The surface that the binder covered lay near the N-terminus of the target, a leucine-rich repeat-containing N-terminal plant-type domain-containing protein from Pentapetalae. It consisted of an exposed strand edge, a short helix and the loops around them.

Target sequence: MNQLTGTIPGRIFTFPITNLQLQRNLFSGRIAPDGQVSIANVDLSYNRLSGEISPLFSTVQSLYLNNNRFTGQVPGSFVDRLLAANIQVLYLQHNFLTGIQIDPTAEIPVSSSLCLQYNCMVPPVQTPCPLKAGKQTARPTAQCN

Starting binder, an 87-residue miniprotein: MESYLMITVDDDGNFKVRLSSSKGKPKIKSSKKTRIEKLGEGIEVEIDEEEGEIDIKANRPLTQEDLELIVDFIEEVFKNHPELLKR

Backbone model:
């Protein structure tokens, strides 16, 4: 089976499109948009992407980054926009993220979906995840070194 | 007014890059194949001007250089050939 490998060129995120669907490939490495992201829906799920999530993606309406190798903290701009109901979907499950600065008592808008399961942190809030995300809240510690 | 850029692998294991626009016009099922030599051997472009759709297909593994050339082509379409995405 052939799958597209390599790195995602950062200028693809600046294209004047509404939907970018790069999911289920073998893209690897770090990603960062080359400029302002005006794309409403970005799906990069099920790749081998690594590094920290760029805050430039926080302008999306829906962002699927699940099932990658992202590390570090979730940028605060995602939390701000999620709580303001600007982001409808933020799927981050099945990565190696180490934190997210969100008040445990925060009320996620009912129109918004956040999934944080199976990372290198215990999610500070409980939100419904899709069934395919599984039931494990955090990765075994051995996978987080 | 939705528009899409997709990179997938089809059922036969071939790479497919699709750039399409949803302009709300009824779709007419026709397409023309165009070979663009600068995209490299084994890479074929299909253009459906009536649906505003461009498919870039490869029957071989794509390299990083192939990906960069494909992205350059798409950028050129947005800059110089937007009519290919209109109906």
């Amino acid at each position: 089976m052939n799958q597209l490998t390599g790195t995602i060129p950062g200028r693809i995120f600046t294209f004047p499109i509404t939907n970018l669907q790069l999911q289920r490939n073998l893209f690897s490495g770090r990603i960062a948009p080359d400029g302002q992201v005006s794309i409403a829906n970005v799906d990069l799920s099920y790749n081998r992407l690594s590094g920290e999530i760029s805050p430039l993606f926080s302008t999306v309406q829906s962002l699927y980054l699940n099932n990658n190798r992202f590390t570090g903290q979730v940028p605060g701009s995602f939390v701000d926009r999620l709580l303001a109901a600007n982001i409808q979907v933020l799927y981050l499950q099945h990565n190696f993220l180490t934190g997210i600065q969100i008040d445990p008592t925060a009320e996620i808008p009912v129109s918004s979906s956040l999934c944080l399961q199976y990372n290198c942190m215990v999610p500070p809030v409980q939100t419904p995840c899709p069934l395919k995300a599984g039931k494990q809240t955090a990765r075994p510690t051995a996978q987080c070194n | 007014m939705e528009s899409y850029l997709m990179i997938t692998v089809d059922d036969d294991g071939n790479f497919k890059v699709r750039l399409s626009s949803s302009k709300g016009k009824p779709k007419i099922k026709s397409s023309k194949k165009t070979r663009i030599e600068k995209l490299g051997e084994g890479i074929e472009v299909e253009i459906d001007e009536e649906e505003g759709e461009i498919d870039i297909k490869a029957n071989r593994p794509l390299t990083q250089e192939d990906l960069e050339l494909i992205v350059d082509f798409i950028e050129e379409v947005f800059k110089n050939h937007p009519e290919l995405l209109k109906r």

The binder's first strand ran along target T18 to Q21, pairing backbone to backbone. Its first helix lay across target P9 and F15 and offered acidic side chains to target R11. All structures here were computed, and each reported effect rests on a prediction of interface quality, with nothing measured. Mutations are always in the binder.

## Candidate 1

M6I/K23E/I54V changed one interface residue, M6, which rested against target Q21 from the first strand. Binder K23 and I54 had no lasting contact with the target. Once these mutations were introduced, the design became a weaker binder in the prediction.

I6 still met target Q21, and the other two positions stayed clear, so the contacts did not explain the loss. The starting design remained the running best.

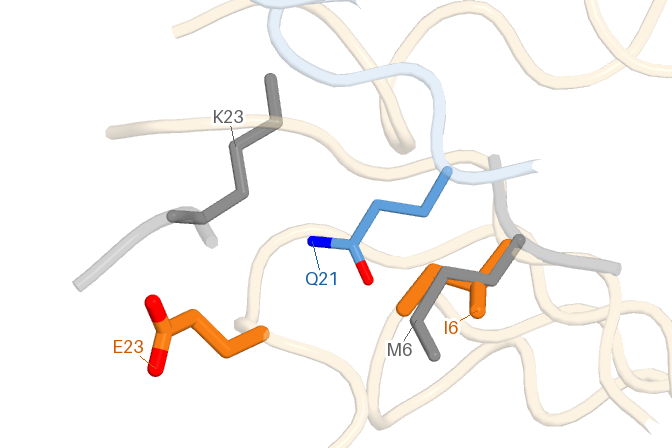
M6I and K23E are shown with target Q21, with old side chains in gray, new ones in orange and target residues in blue. Throughout, dashed lines are the polar contacts of just the one model drawn; a bond that most other predictions lack is treated as absent in the text.

## Candidate 2

S3E/E49P/Q64K altered two polar contact sites and a loop residue away from the target. Binder S3 touched target I17 and hydrogen-bonded with T18 and N19, while Q64, in the helix, bonded to the side chain and backbone of target T7. Introduced into the running best, the mutations produced a predicted loss in binding.

E3 kept the strand pairing but only part of serine's other bonding, and K64 lost hold of target T7. A glutamine side chain can both donate and accept hydrogen bonds, whereas lysine only donates, which may have mattered here.

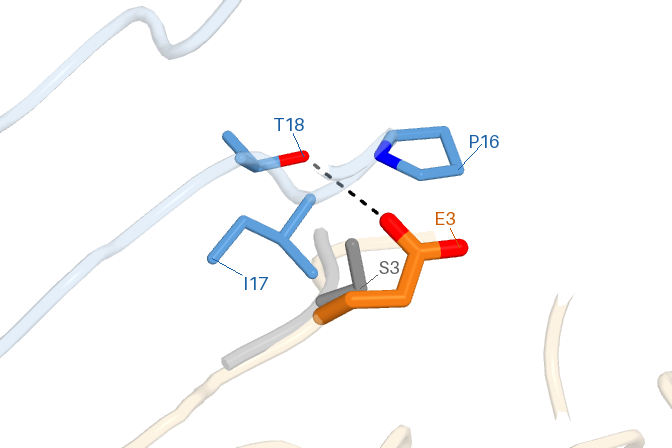
S3E is shown beside target P16, I17 and T18.

## Candidate 3

In E2L/P61N/F78M, the main contact residue was binder F78, which lay against target F15, P16 and I17. Binder E2 only grazed target T18 and N19, and P61 grazed N2. Were the binder to take on these mutations, the expected result would be a loss of binding.

M78 reached target F15 and P16 but not I17, suggesting that a flexible chain covered this patch less well than a ring. L2 picked up target I17 and backbone bonds to T18, but binder S3 lost some of its own bonds to T18.

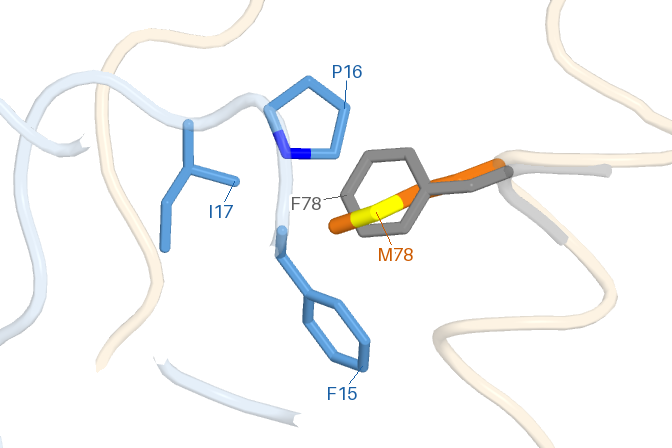
F78M is shown with target F15, P16 and I17.

## Candidate 4

L5H/I74T/F78M replaced hydrophobic residues that converged on target F15. Binder L5 also contacted target I12, I17 and L20, and F78 extended to P16 and I17. What the combination did to predicted binding was weaken it severely.

The variant could not be placed on the target with confidence. Burying polar histidine and threonine in a greasy cluster probably cost hydrogen bonds to water without replacing them, although no single mutation could be blamed.

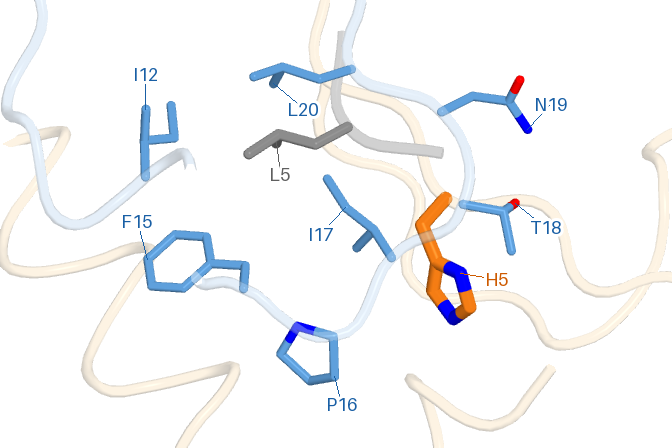
L5H, with the variant laid onto the earlier design's pose, is shown among target I12, F15, I17 and L20.

## Candidate 5

M1T/G13L/Q64S returned to binder Q64 and its bonds with target T7. Binder M1 and G13 merely brushed target T18 and N2, respectively. Taken alone, this variant might well bind less tightly than the running best, according to the prediction.

S64 kept a bond to the backbone of target T7 but lost the one to its side chain, and T1 and L13 made no stable contact. As with lysine, the replacement seemed unable to reproduce glutamine's full bonding.

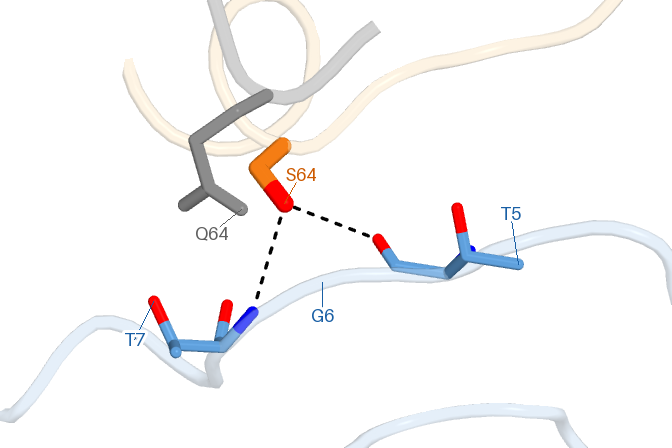
Q64S is shown near target T5, G6 and T7.

## Candidate 6

M6I/D11E/S30N combined the strand position facing target Q21 with two loop positions that did not engage the target. Once these mutations were introduced, the design became a tighter binder in the prediction, and all three were carried forward as the running best.

I6 contacted target Q21 as methionine had, while E11 and N30 stayed off the interface, leaving the gain unexplained by contacts. Isoleucine favors strands, but M6I had also been part of the first candidate, so its effect could not be separated from those of its companions.

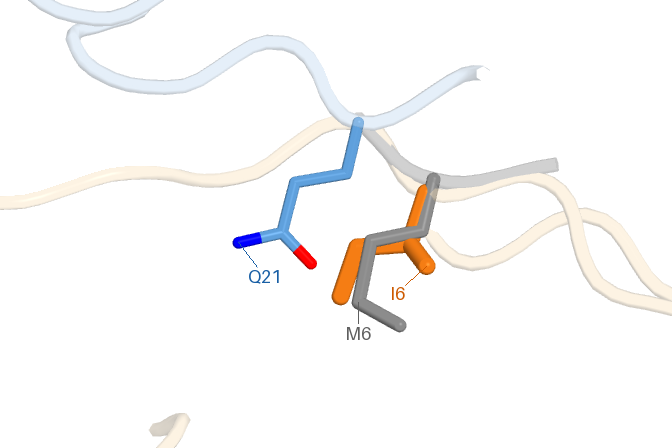
M6I is shown against target Q21.

## Candidate 7

E2Y/V71Y/D72Y placed tyrosines at the N-terminus and in the helix. Binder V71 had nestled against target P9, R11 and F15, D72 had formed a salt bridge with R11, and E2 had skimmed T18 and N19. Introduced into the running best, the mutations produced a large loss in computed binding.

Y71 touched target P9 and I12 but no longer R11 or F15, Y72 contacted nothing consistently, and binder L67 came away from P9. Y2 gained backbone pairing with target T18 as S3 lost bonds there. The bulky ring at 71 plausibly disturbed the seating of the helix, compounding the loss of charge at 72.

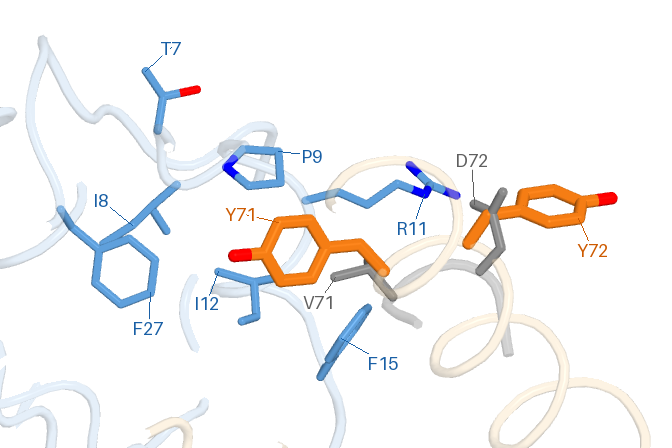
V71Y and D72Y are shown with target P9, R11, I12 and F15.

## Candidate 8

Y4T/L5Y/L19M centered on the paired strand, where binder Y4 leaned on target N19 and L5 sat among I12, F15, I17 and L20. Binder L19 made only slight contact with target I17. Were the binder to take on this set, the modelled result would be a loss of binding.

The pose shifted. Y5 paired with target T18 and N19 instead of N19 and Q21, displacing S3, and binder I7 took over the contacts with I12 and F15. T4 hardly reached the target and M19 fell away. Tyrosine was probably too large for leucine's pocket, making the strand slip out of register.

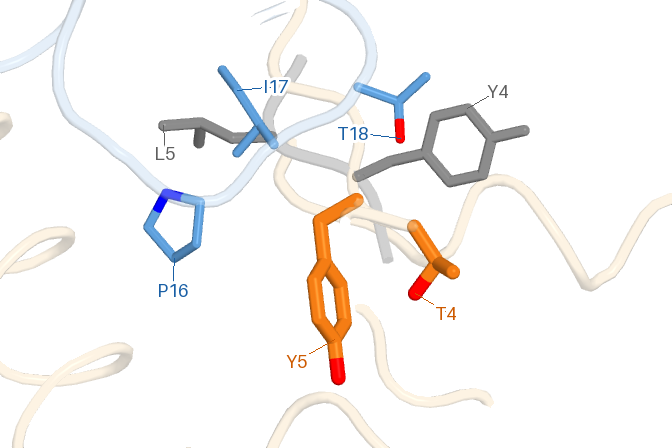
L5Y and Y4T, with the old binder laid onto the new pose, are shown near target P16, I17 and T18.

## Candidate 9

E2L/A58R/L67Y included binder L67, a helix residue packed against target P9 and F27. Binder E2 lay at the fringe of target T18 and N19, and A58 was off the interface. What these mutations did to predicted binding was weaken it sharply.

No reliable pose emerged. Tyrosine may have crowded the space under the helix, though arginine at 58 could also have disturbed the binder's own fold.

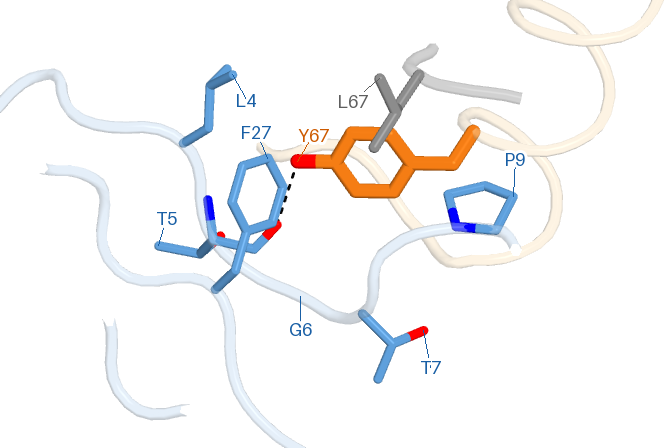
L67Y is shown near target L4, T7, P9 and F27.

## Candidate 10

K23E/P26E/L62I changed three loop residues, of which only binder L62 met the target, at L4. Taken alone, this variant might well bind as tightly as the running best, by the computed comparison, and it was not adopted.

I62 preserved the contact with target L4, as suited a similar aliphatic side chain, and neither glutamate engaged the target. This tolerance of K23E hinted that I54V had contributed to the first candidate's loss.

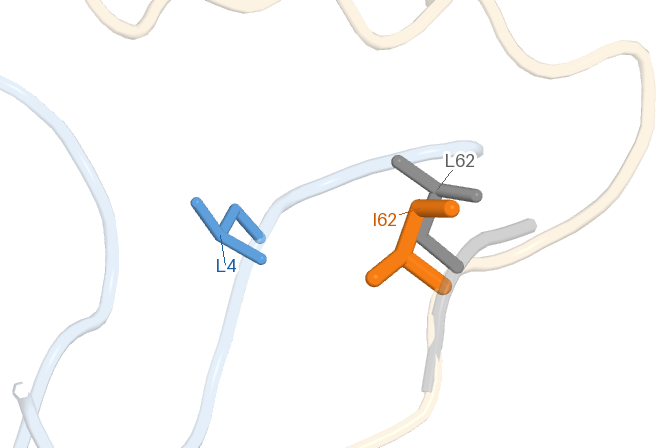
L62I is shown beside target L4.

## Candidate 11

S3Y/V9W/F15V put aromatics at both ends of the first strand and shortened a residue in the second. Binder S3 had bonded with target T18 and N19, V9 had touched N2 and Q3, and binder F15 had no persistent contact in this design. Once the mutations were introduced, the binder was predicted to be weaker.

It docked differently, with Y3 against target N2, Q3 and L4, W9 out of contact, and V15 pairing with T18 and N19. The large rings may have made the original strand pairing unfavorable.

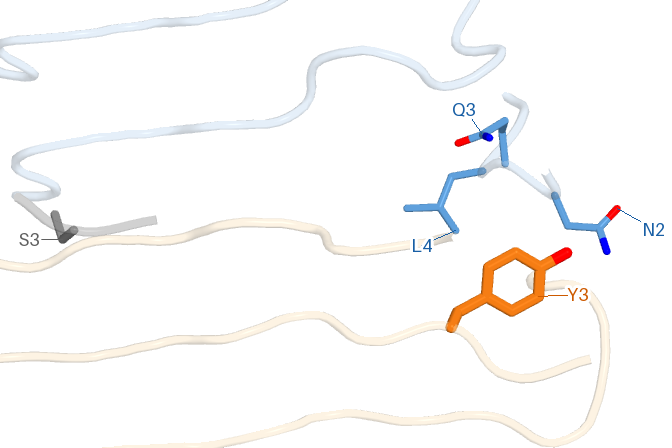
S3Y, with the old binder laid onto the new pose, is shown with target N2, Q3 and L4.

## Candidate 12

I6V/N14S/L62I made conservative changes at binder I6, which faced target Q21, at L62, which faced L4, and at the noncontacting N14. Introduced into the running best, they produced essentially no net change in predicted binding and were not kept.

V6 and I62 retained the same partners, and binder S3 regained contact with target I17. Both sites appeared to accept small changes in aliphatic shape.

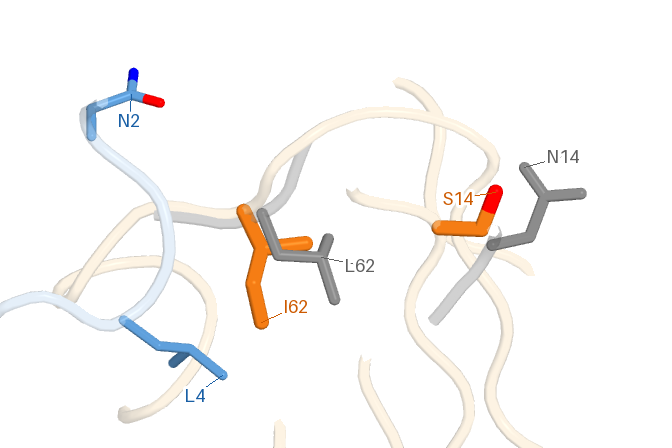
L62I and N14S are shown near target N2 and L4.

## Candidate 13

S21K/K23I/L62I paired the same change opposite target L4 with mutations at two loop residues that had no regular target contact. Were the binder to take on all three, the predicted result would be an improvement in binding. This candidate became the running best.

I62 again met target L4, K21 and I23 stayed clear, and binder E68 recovered a backbone hydrogen bond to target R11. Because L62I had appeared in two neutral candidates, an indirect effect of the other mutations seemed plausible, but the contacts did not reveal how it would arise.

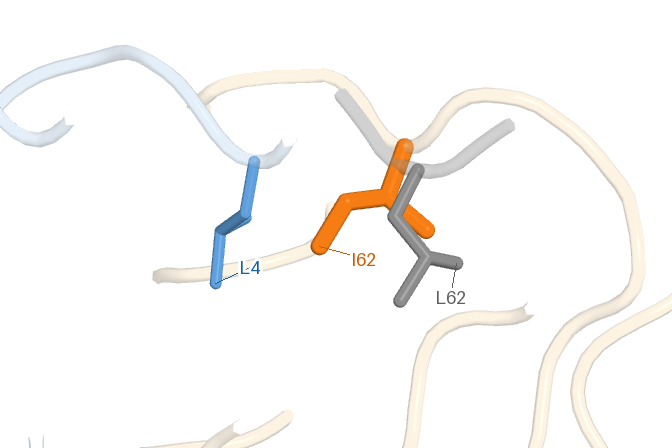
L62I is shown with target L4.

## Candidate 14

N14M/L67W/F78W put tryptophans toward both ends of the helix. Binder L67 had rested on target P9, F78 had covered F15, P16 and I17, and N14 had grazed N2. What the mutations did to modelled binding was weaken it greatly.

W67 reached target P9 and F27 and bonded to the backbone of T7, while M14 made no contact. However, both W78 and binder L5 lost touch with target F15. The larger rings probably pried open the hydrophobic center, a cost that new peripheral contacts did not repay.

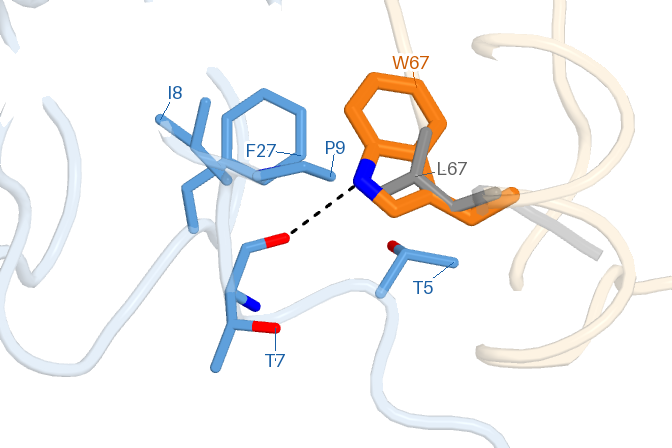
L67W is shown among target T7, P9 and F27.

## Candidate 15

L5M/F15T/E68S altered three contact regions. Binder L5 filled the pocket formed by target I12, F15, I17 and L20, binder F15 touched target L4, and E68 lay on P9 and formed a salt bridge with R11. Taken alone, the variant might well match the running best in predicted binding, and it was not carried forward.

M5 kept the strand pairing and the pocket contacts except target I17, and binder V71 gained I12. T15 left the interface, S68 scarcely reached target R11, and S3 lost a bond to N19. Flexible, nonpolar methionine apparently fitted the pocket, while binder D72 and E75 may have sufficed to hold target R11.

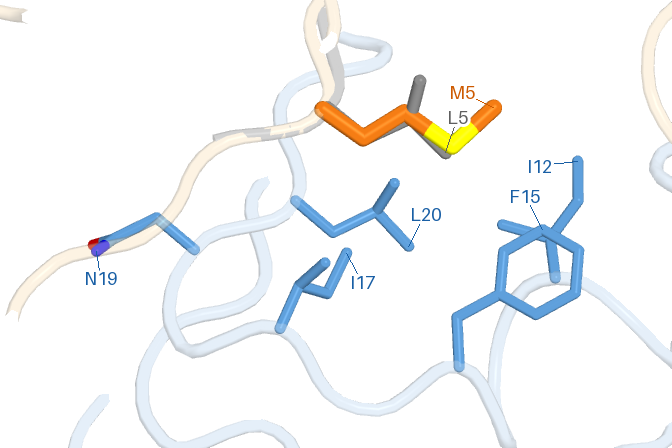
L5M is shown among target I12, F15, I17 and L20.

## Candidate 16

E2L/P61Y/F78T changed binder E2, now hydrogen-bonded to target N19, along with P61, which touched N2, and F78, which spanned F15, P16 and I17. Once these mutations were introduced, the design became a much weaker binder in the prediction.

T78 retained only target P16, and binder L5 again lost target F15. L2 traded its hydrogen bond for contact with target I17, Y61 stayed on N2, and binder V9 and K79 picked up Q3 and P16, respectively. Small, polar threonine likely left the hydrophobic patch poorly covered.

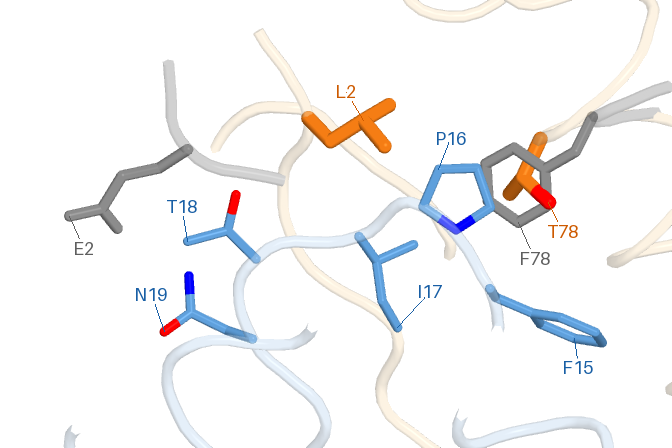
F78T and E2L are shown with target F15, P16, I17, T18 and N19.

## The final design

Candidate 13 was the best overall, carrying M6I/D11E/S21K/K23I/S30N/L62I. Its interface was confidently modelled, and its predicted binding was far better than that of the starting design.

Final sequence: MESYLIITVDEDGNFKVRLSKSIGKPKIKNSKKTRIEKLGEGIEVEIDEEEGEIDIKANRPITQEDLELIVDFIEEVFKNHPELLKR

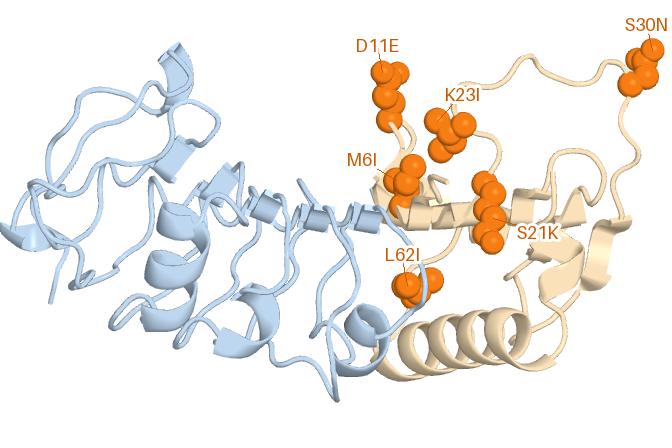
The whole final complex is shown with the target in pale blue, the binder in pale orange and the side chains that differ from the start as orange spheres.

## What the target wanted

The predictions favored a binder strand paired with target T18, N19 and Q21, with a small polar serine at binder position 3. Beside it, target I12, F15, I17 and L20 suited leucine or methionine at 5. Binder V71, I74 and F78 completed the hydrophobic cover over target F15, and every candidate that replaced F78 fared worse.

Along the helix, the predictions favored glutamine at 64 for target T7, leucine at 67 for P9, and acidic residues facing R11, although E68 appeared dispensable with D72 and E75 present. Binder positions 6 and 62 accepted similar aliphatic side chains, and both gains came with the central contact residues untouched.

Because mutations always came in groups, these preferences remained inferences. The changes to avoid were polar residues in the hydrophobic center, a tryptophan or a smaller residue at 78, and bulky aromatics at binder positions 3, 5, 9, 67 and 71.